# Side-chain replacements in a minibinder against a peptide ABC transporter permease

The target, a peptide ABC transporter permease from Alicyclobacillaceae (possibly one domain of it): MRVEYWCKHCNHFVGSLDRPGWNEHDVELNCGLTSLTPVERNESVAYNREHGVVVVQTVCDYCQQALESHPELLVEGKLLQ

The starting binder, 77 residues long: SPSIEEQIAEFIPEARKRIAALRAKGAPGEEALEIYALAMLKINQYRDSGDPADERKVRRAMSRLLNLLTRLEAAAQ

Here is the predicted structure of the unmutated complex.
């Protein structure tokens, strides 16, 4: 499968992995997705089985830096975009 | 000093355990899961390249998540 990462906050492409021998279970195990609840996984991970692609929602380095600079957003659950 | 692979091996179970503990308390943990996924991306990219620049990105990503977890744990007190 090909794994594509997109930022949840700014919707920019973050990166990808090419894993032709990985199935969906391999993706979940090796990409740190096993800690998600079923609801969270359905919201954060989209499988396109016809094309062998999985799309994962993450945070880009820019948005991560914004959260670090404004720790009040973590306590209040807000993010500046 | 431990190798990058030794640091990764220690990081993964520690991060999973601390995220699970925060979520069990009802603390906000969604951002930690997103940053954990980013750290795993960086780890996988490093394992593909073997490049020292990617190794530095892994060390930074792991440190950023652990610092976030420390702050969230303090806020959950």
């Amino acid at each position: 499968m090909r794994v594509e990462y997109w930022c949840k906050h700014c919707n920019h492409f973050v990166g990808s992995l090419d894993r032709p021998g990985w199935n969906e279970h391999d993706v979940e195990l090796n990409c740190g997705l096993t800690s998600l609840t079923p609801v969270e996984r359905n919201e954060s991970v989209a499988y396109n089985r016809e094309h062998g692609v999985v799309v994962v929602q993450t945070v880009c380095d820019y948005c991560q830096q914004a959260l670090e600079s404004h720790p009040e957003l973590l306590v209040e659950g807000k993010l500046l975009q | 000093s431990p190798s990058i692979e030794e640091q990764i091996a220690e990081f993964i179970p520690e991060a999973r355990k601390r995220i699970a503990a925060l979520r069990a308390k009802g603390a906000p943990g969604e951002e930690a899961l997103e940053i954990y996924a980013l750290a795993m991306l960086k780890i996988n990219q490093y394992r593909d390249s073997g490049d020292p620049a990617d190794e530095r990105k892994v060390r930074r990503a792991m440190s950023r998540l652990l610092n976030l977890l420390t702050r969230l744990e303090a806020a959950a007190q």

The binder's helix 2 lies across the target's strands and loops, meeting Y5, L17, C31 and V59. Helix 1 reaches target E40, while helix 3 faces the acidic target residues D61 and E68. All structures and effects here are computational predictions, and no binding has been measured.

## L41→T

Q: What does threonine do at position 41 of helix 2?

A: L41→T is predicted to impair binding severely. Leucine rests against target Y5 and L17, a hydrophobic surface that probably suits the shorter, polar threonine poorly. The variant cannot be placed reliably, so the start remains the running best.

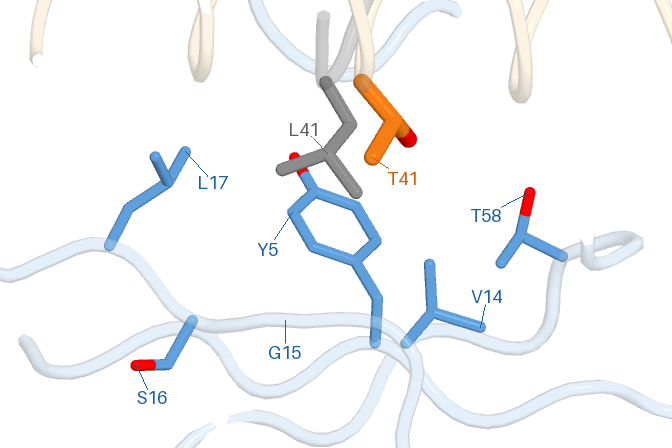
L41→T, with the old side chain gray, the new one orange, and target residues, including Y5 and L17, blue. Dashes in these pictures mark polar contacts in a single prediction; the discussion ignores those that don't recur across predictions.

## L38→S

Q: What about serine one turn earlier?

A: L38→S leaves predicted binding about level and is not kept. Leucine touches target V59, whereas serine only grazes T58 and V59. Either that packing matters little, or new contacts from binder P28 and R71 compensate.

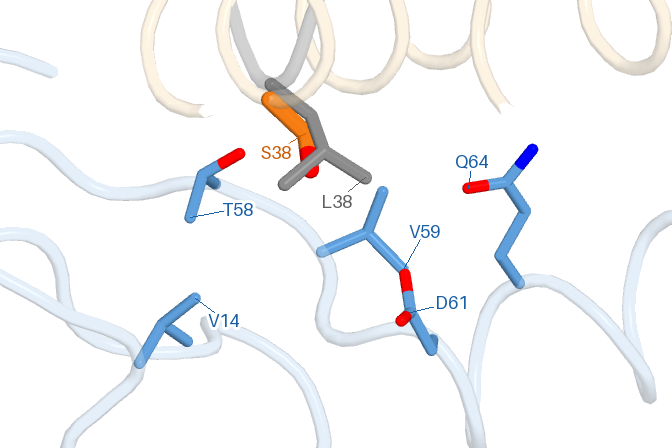
L38→S beside target T58 and V59.

## I35→Y

Q: How does tyrosine fare at position 35 of helix 2?

A: I35→Y is predicted to improve binding and becomes the running best. Both residues lie against target V59 and Q64, but the broad ring may cover them better. Binder E34 also gains packing against target H9 and T58.

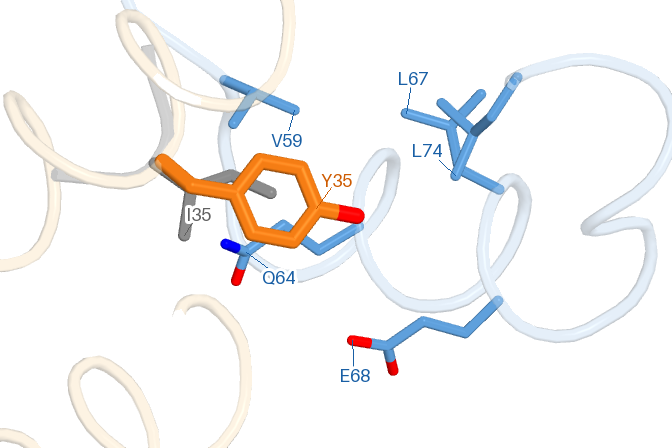
I35→Y near target V59, Q64 and E68.

## L41→S

Q: What happens with serine at 41?

A: L41→S greatly impairs predicted binding and is dropped. Leucine spans target Y5, G15 and L17, while serine reaches only Y5. Like threonine, it probably leaves this patch poorly covered.

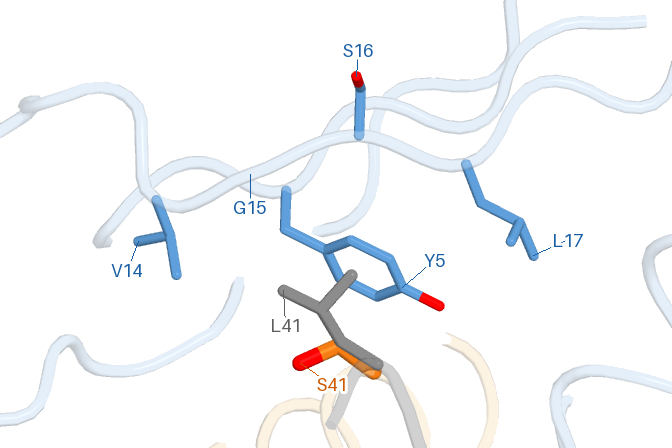
L41→S facing target Y5, G15 and L17.

## L41→F

Q: And phenylalanine in the same place?

A: With L41→F, predicted binding is essentially unchanged, so leucine stays. The ring keeps leucine's partners and adds target V14 and S16. Hydrophobic bulk seems necessary here, but leucine apparently supplies enough.

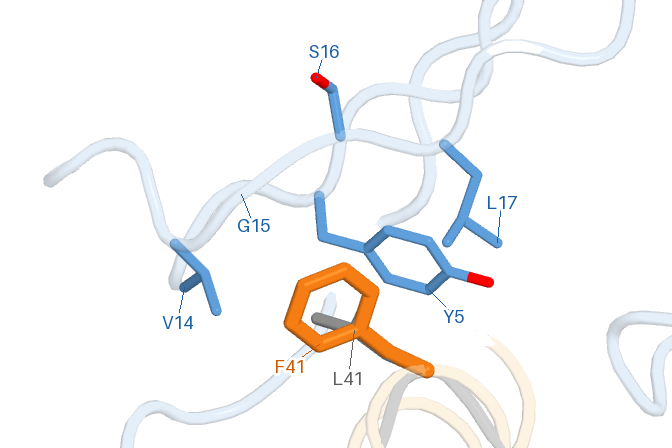
L41→F against target Y5 and the V14 to L17 strand.

## Y35→Q

Q: What follows if glutamine takes position 35?

A: Y35→Q is expected to impair binding and is set aside. Packing against target V59 and Q64 gives way to a hydrogen bond with Q64, and binder E34 loses target H9. The new bond seems not to repay the lost packing.

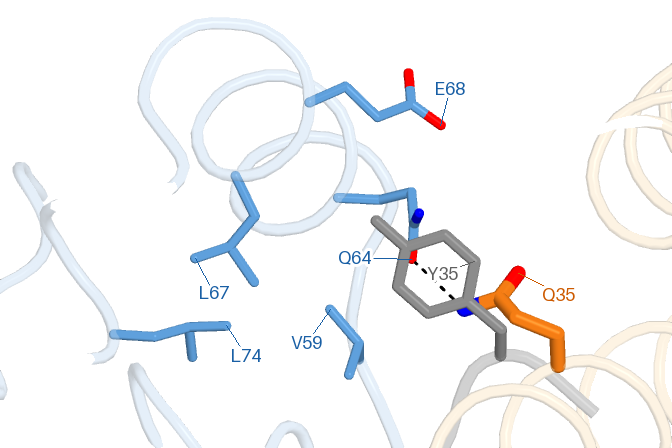
Y35→Q beside target V59 and Q64.

## Y35→A

Q: How does alanine compare with the tyrosine?

A: Y35→A is predicted to impair binding sharply, so tyrosine stays. The methyl group loses target V59 and hardly reaches Q64. Together, the variants at 35 suggest that broad coverage of this surface counts.

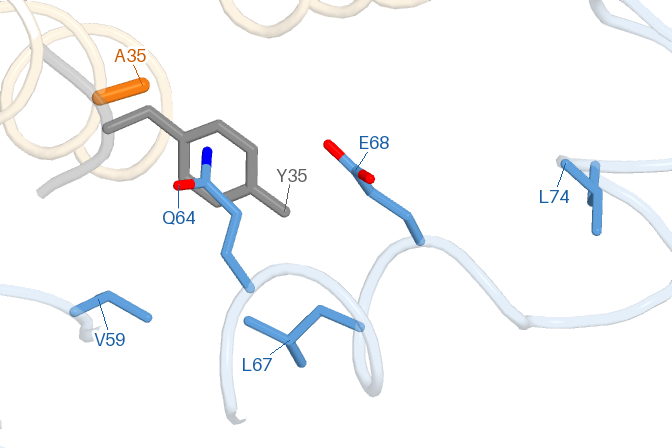
Y35→A opposite target V59 and Q64.

## E30→D

Q: What does a shorter acid do at the start of helix 2?

A: E30→D makes little difference to modelled binding and is not adopted. Glutamate sits near the similarly charged target E43, while aspartate has no lasting partner. Any repulsion relieved appears minor.

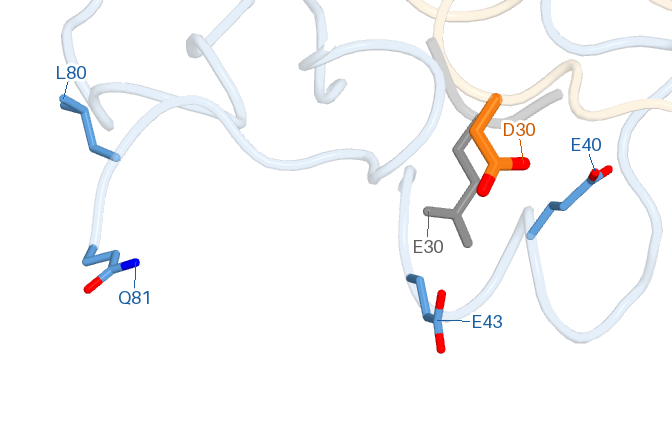
E30→D near target E40 and E43.

## R71→K

Q: What if lysine replaces arginine at 71, in helix 3?

A: Predicted binding holds steady with R71→K, and arginine is retained. It only brushes target E68, P71 and L74, so lysine's lack of persistent contact probably costs little.

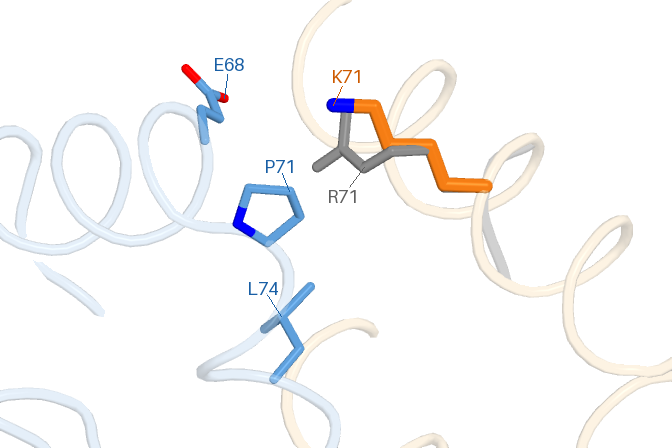
R71→K near target E68, P71 and L74.

## R16→E

Q: What comes of reversing the charge at 16, in helix 1?

A: R16→E improves predicted binding and joins Y35 in the running best. Arginine donates a hydrogen bond to target T34, whereas glutamate leans on S35. That exchange alone does not explain the gain.

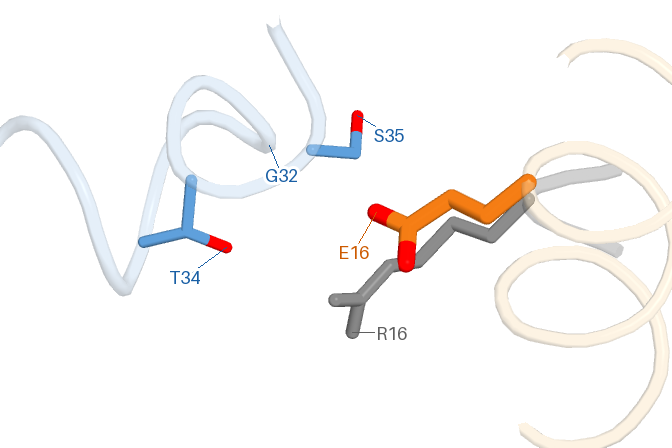
R16→E beside target T34 and S35.

## E34→R

Q: And the opposite reversal at 34, in helix 2?

A: E34→R is predicted to be about neutral and is not carried forward. Arginine loses target H9 and brings positive charge near K8, yet still packs against K8, T58 and V59 and adds Q57. The backbone hydrogen bond to T58 survives too, which may explain the tolerance.

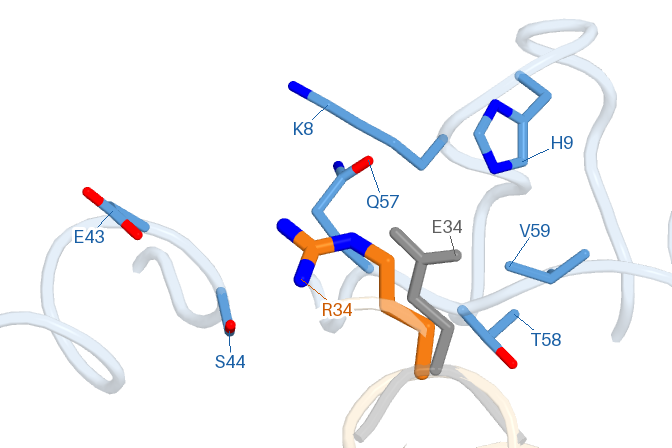
E34→R among target K8, H9, Q57 and T58.

## E31→Q

Q: What is the effect of an amide in place of the acid at 31, in helix 2?

A: E31→Q impairs computed binding, so glutamate remains. Both side chains touch target L74. Binder E16 loses target S35 and binder E34 gains a salt bridge with target K8, but the contacts offer no clear cause.

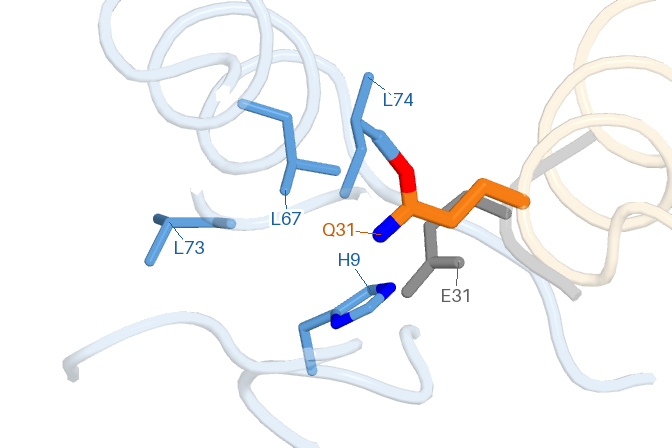
E31→Q near target H9 and L74.

## K42→Y

Q: How does tyrosine behave at 42, in helix 2?

A: K42→Y is predicted to impair binding heavily and is discarded. Lysine forms a salt bridge with target D61, which a neutral ring cannot reproduce. Lost charge or added bulk could be responsible, but the variant's placement is too uncertain to tell.

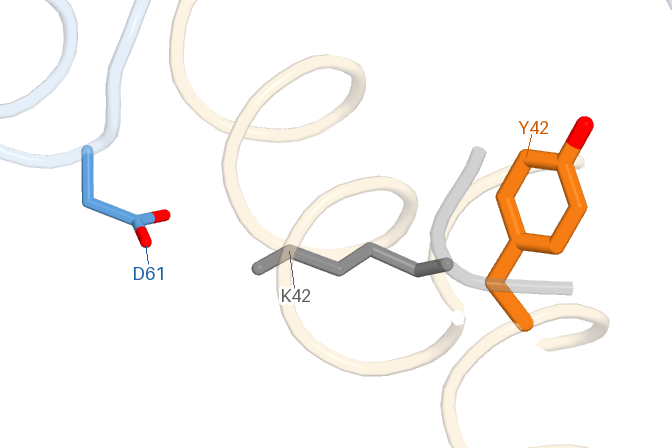
K42→Y near target D61, with the variant laid onto the earlier design's pose.

## L38→W

Q: What does tryptophan do at 38?

A: L38→W is expected to impair binding, and leucine is kept. The backbone hydrogen bond to target T58 persists, and the ring adds packing against V14, T58, C60 and D61. However, binder E16, R23 and L33 each lose a contact, suggesting that the bulk disturbs the fit elsewhere.

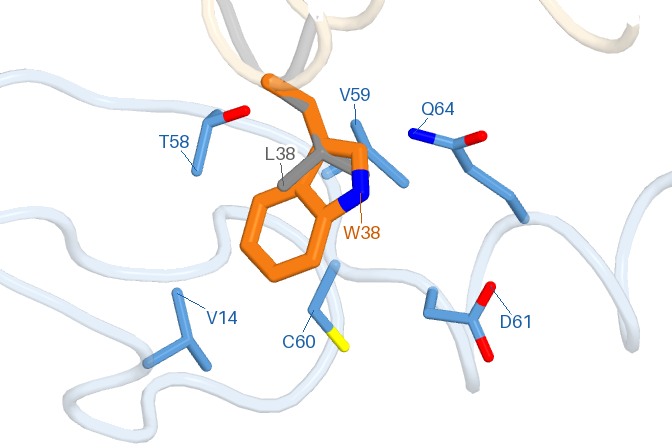
L38→W among target V14, T58, C60 and D61.

## D48→E

Q: What if the acid at 48, further along helix 2, is lengthened?

A: D48→E leaves predicted binding much as it is, so aspartate stays. Either acid forms a salt bridge with target R19, whose flexible side chain presumably accommodates both lengths.

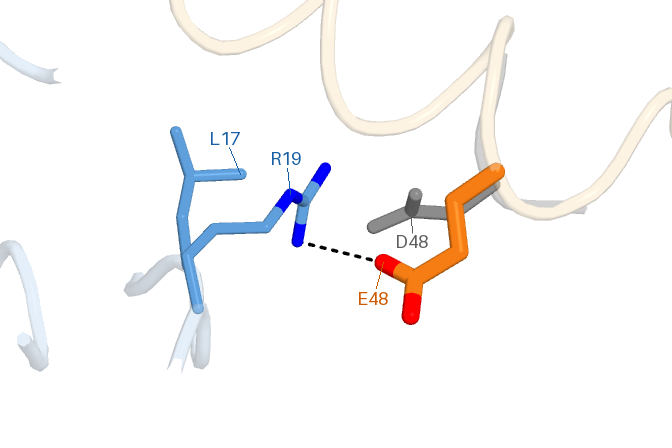
D48→E beside target L17 and R19.

## M40→F

Q: How does phenylalanine compare with methionine at 40, in helix 2?

A: M40→F is predicted to improve binding and enters the running best. Methionine touches target C31, while the ring covers both C31 and G32. Glycine leaves the backbone accessible, which may suit a flat ring. New packing of binder L22 and R23 against the target's C-terminal end may also contribute.

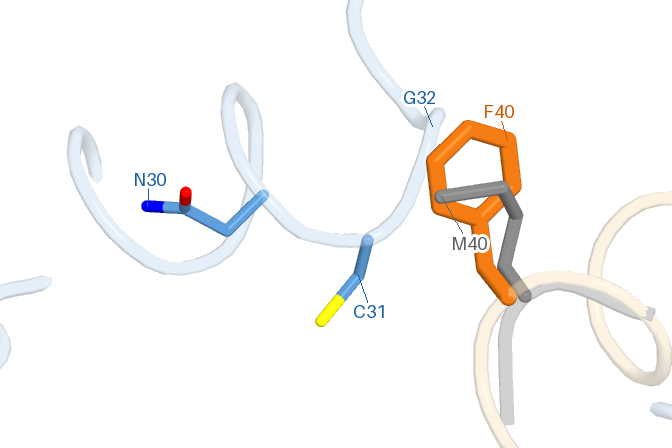
M40→F over target N30, C31 and G32.

## E16→Q

Q: What happens when position 16 loses its charge?

A: E16→Q has little effect on predicted binding, and glutamate is retained. Both residues rest on target S35. The earlier gain here may therefore owe more to removing arginine than to adding negative charge.

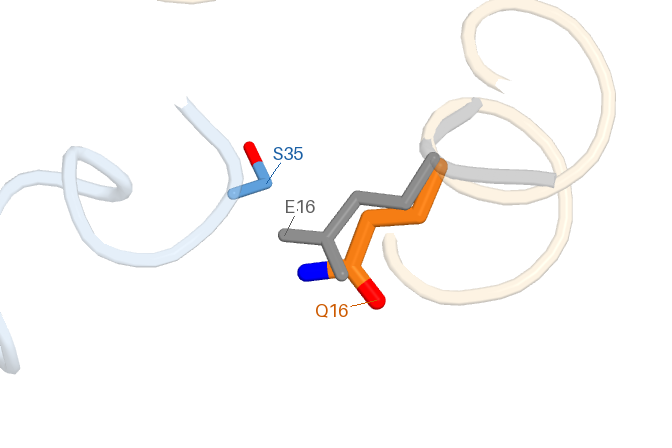
E16→Q next to target S35.

## P28→V

Q: What does valine do in the loop before helix 2?

A: Modelled binding is about the same with P28→V, which is not kept. Proline lies against target V75 and L79, whereas valine merely skims E40. Binder L22 and R23 also lose their packing against the target's C-terminal end, so those contacts seem dispensable.

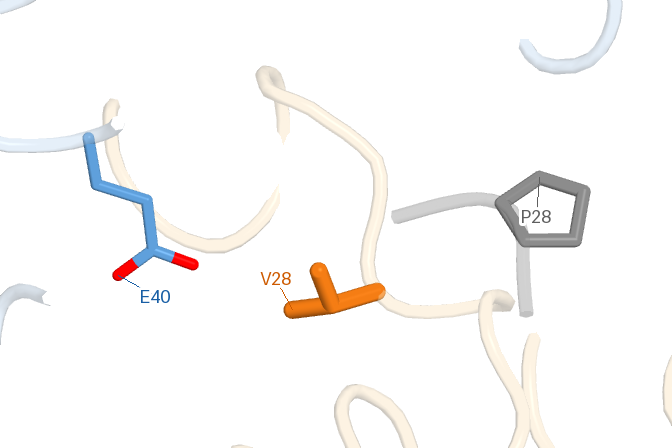
P28→V near target E40, with the old binder laid onto the new pose.

## Q45→F

Q: What comes of phenylalanine at 45, in helix 2?

A: Q45→F is predicted to impair binding strongly and is rejected. Glutamine scarcely meets target S16 and L17, while the ring presses on Y5, G15, S16 and L17, and the binder shifts position. It may crowd the patch that binder L41 already occupies.

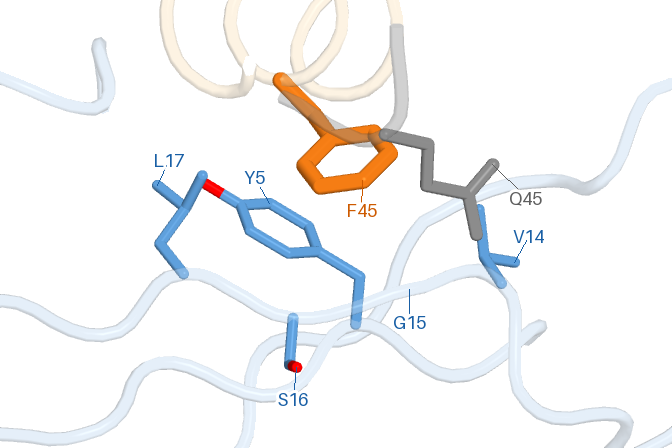
Q45→F by target Y5, G15, S16 and L17, with the old binder laid onto the new pose.

## R16→E/I35→Y/M40→F

The best design overall carries these three replacements, and its predicted binding is far better than that of the start.

Its sequence: SPSIEEQIAEFIPEAEKRIAALRAKGAPGEEALEYYALAFLKINQYRDSGDPADERKVRRAMSRLLNLLTRLEAAAQ

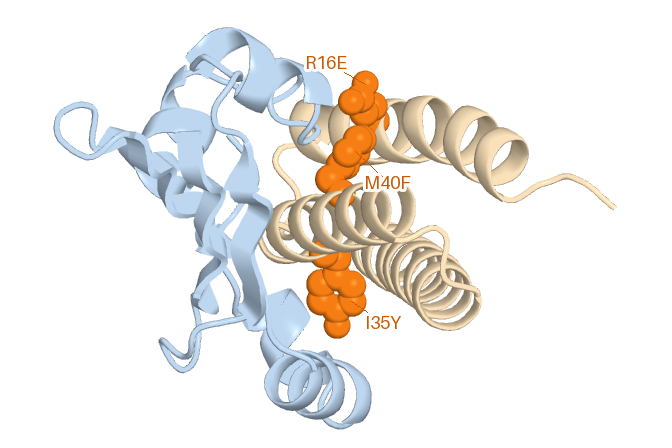
The final complex, with the target pale blue, the binder pale orange, and the side chains of R16→E/I35→Y/M40→F as orange spheres.

## What this target wants from a binder

The predictions favor an interface carried by the binder's helix 2. It does best with leucine or phenylalanine at 41 over target Y5 and L17, tyrosine at 35 over target V59 and Q64, and phenylalanine at 40 over target C31 and G32. In the final model, the tyrosine also forms a hydrogen bond with target E68.

Among the binder's polar positions, the predictions favor glutamate over glutamine at 31, and either over arginine at 16. They prefer lysine to tyrosine at 42, although its salt bridge to target D61 is absent from the final model. Either acid serves at 48, opposite target R19, and positions 28, 30, 34 and 71 tolerate the replacements tried.

They disfavor small polar residues at 41, alanine or glutamine at 35, tryptophan at 38 and phenylalanine at 45. Those last two add local contacts while impairing predicted binding, so a larger side chain has to be judged by its effect on the whole interface.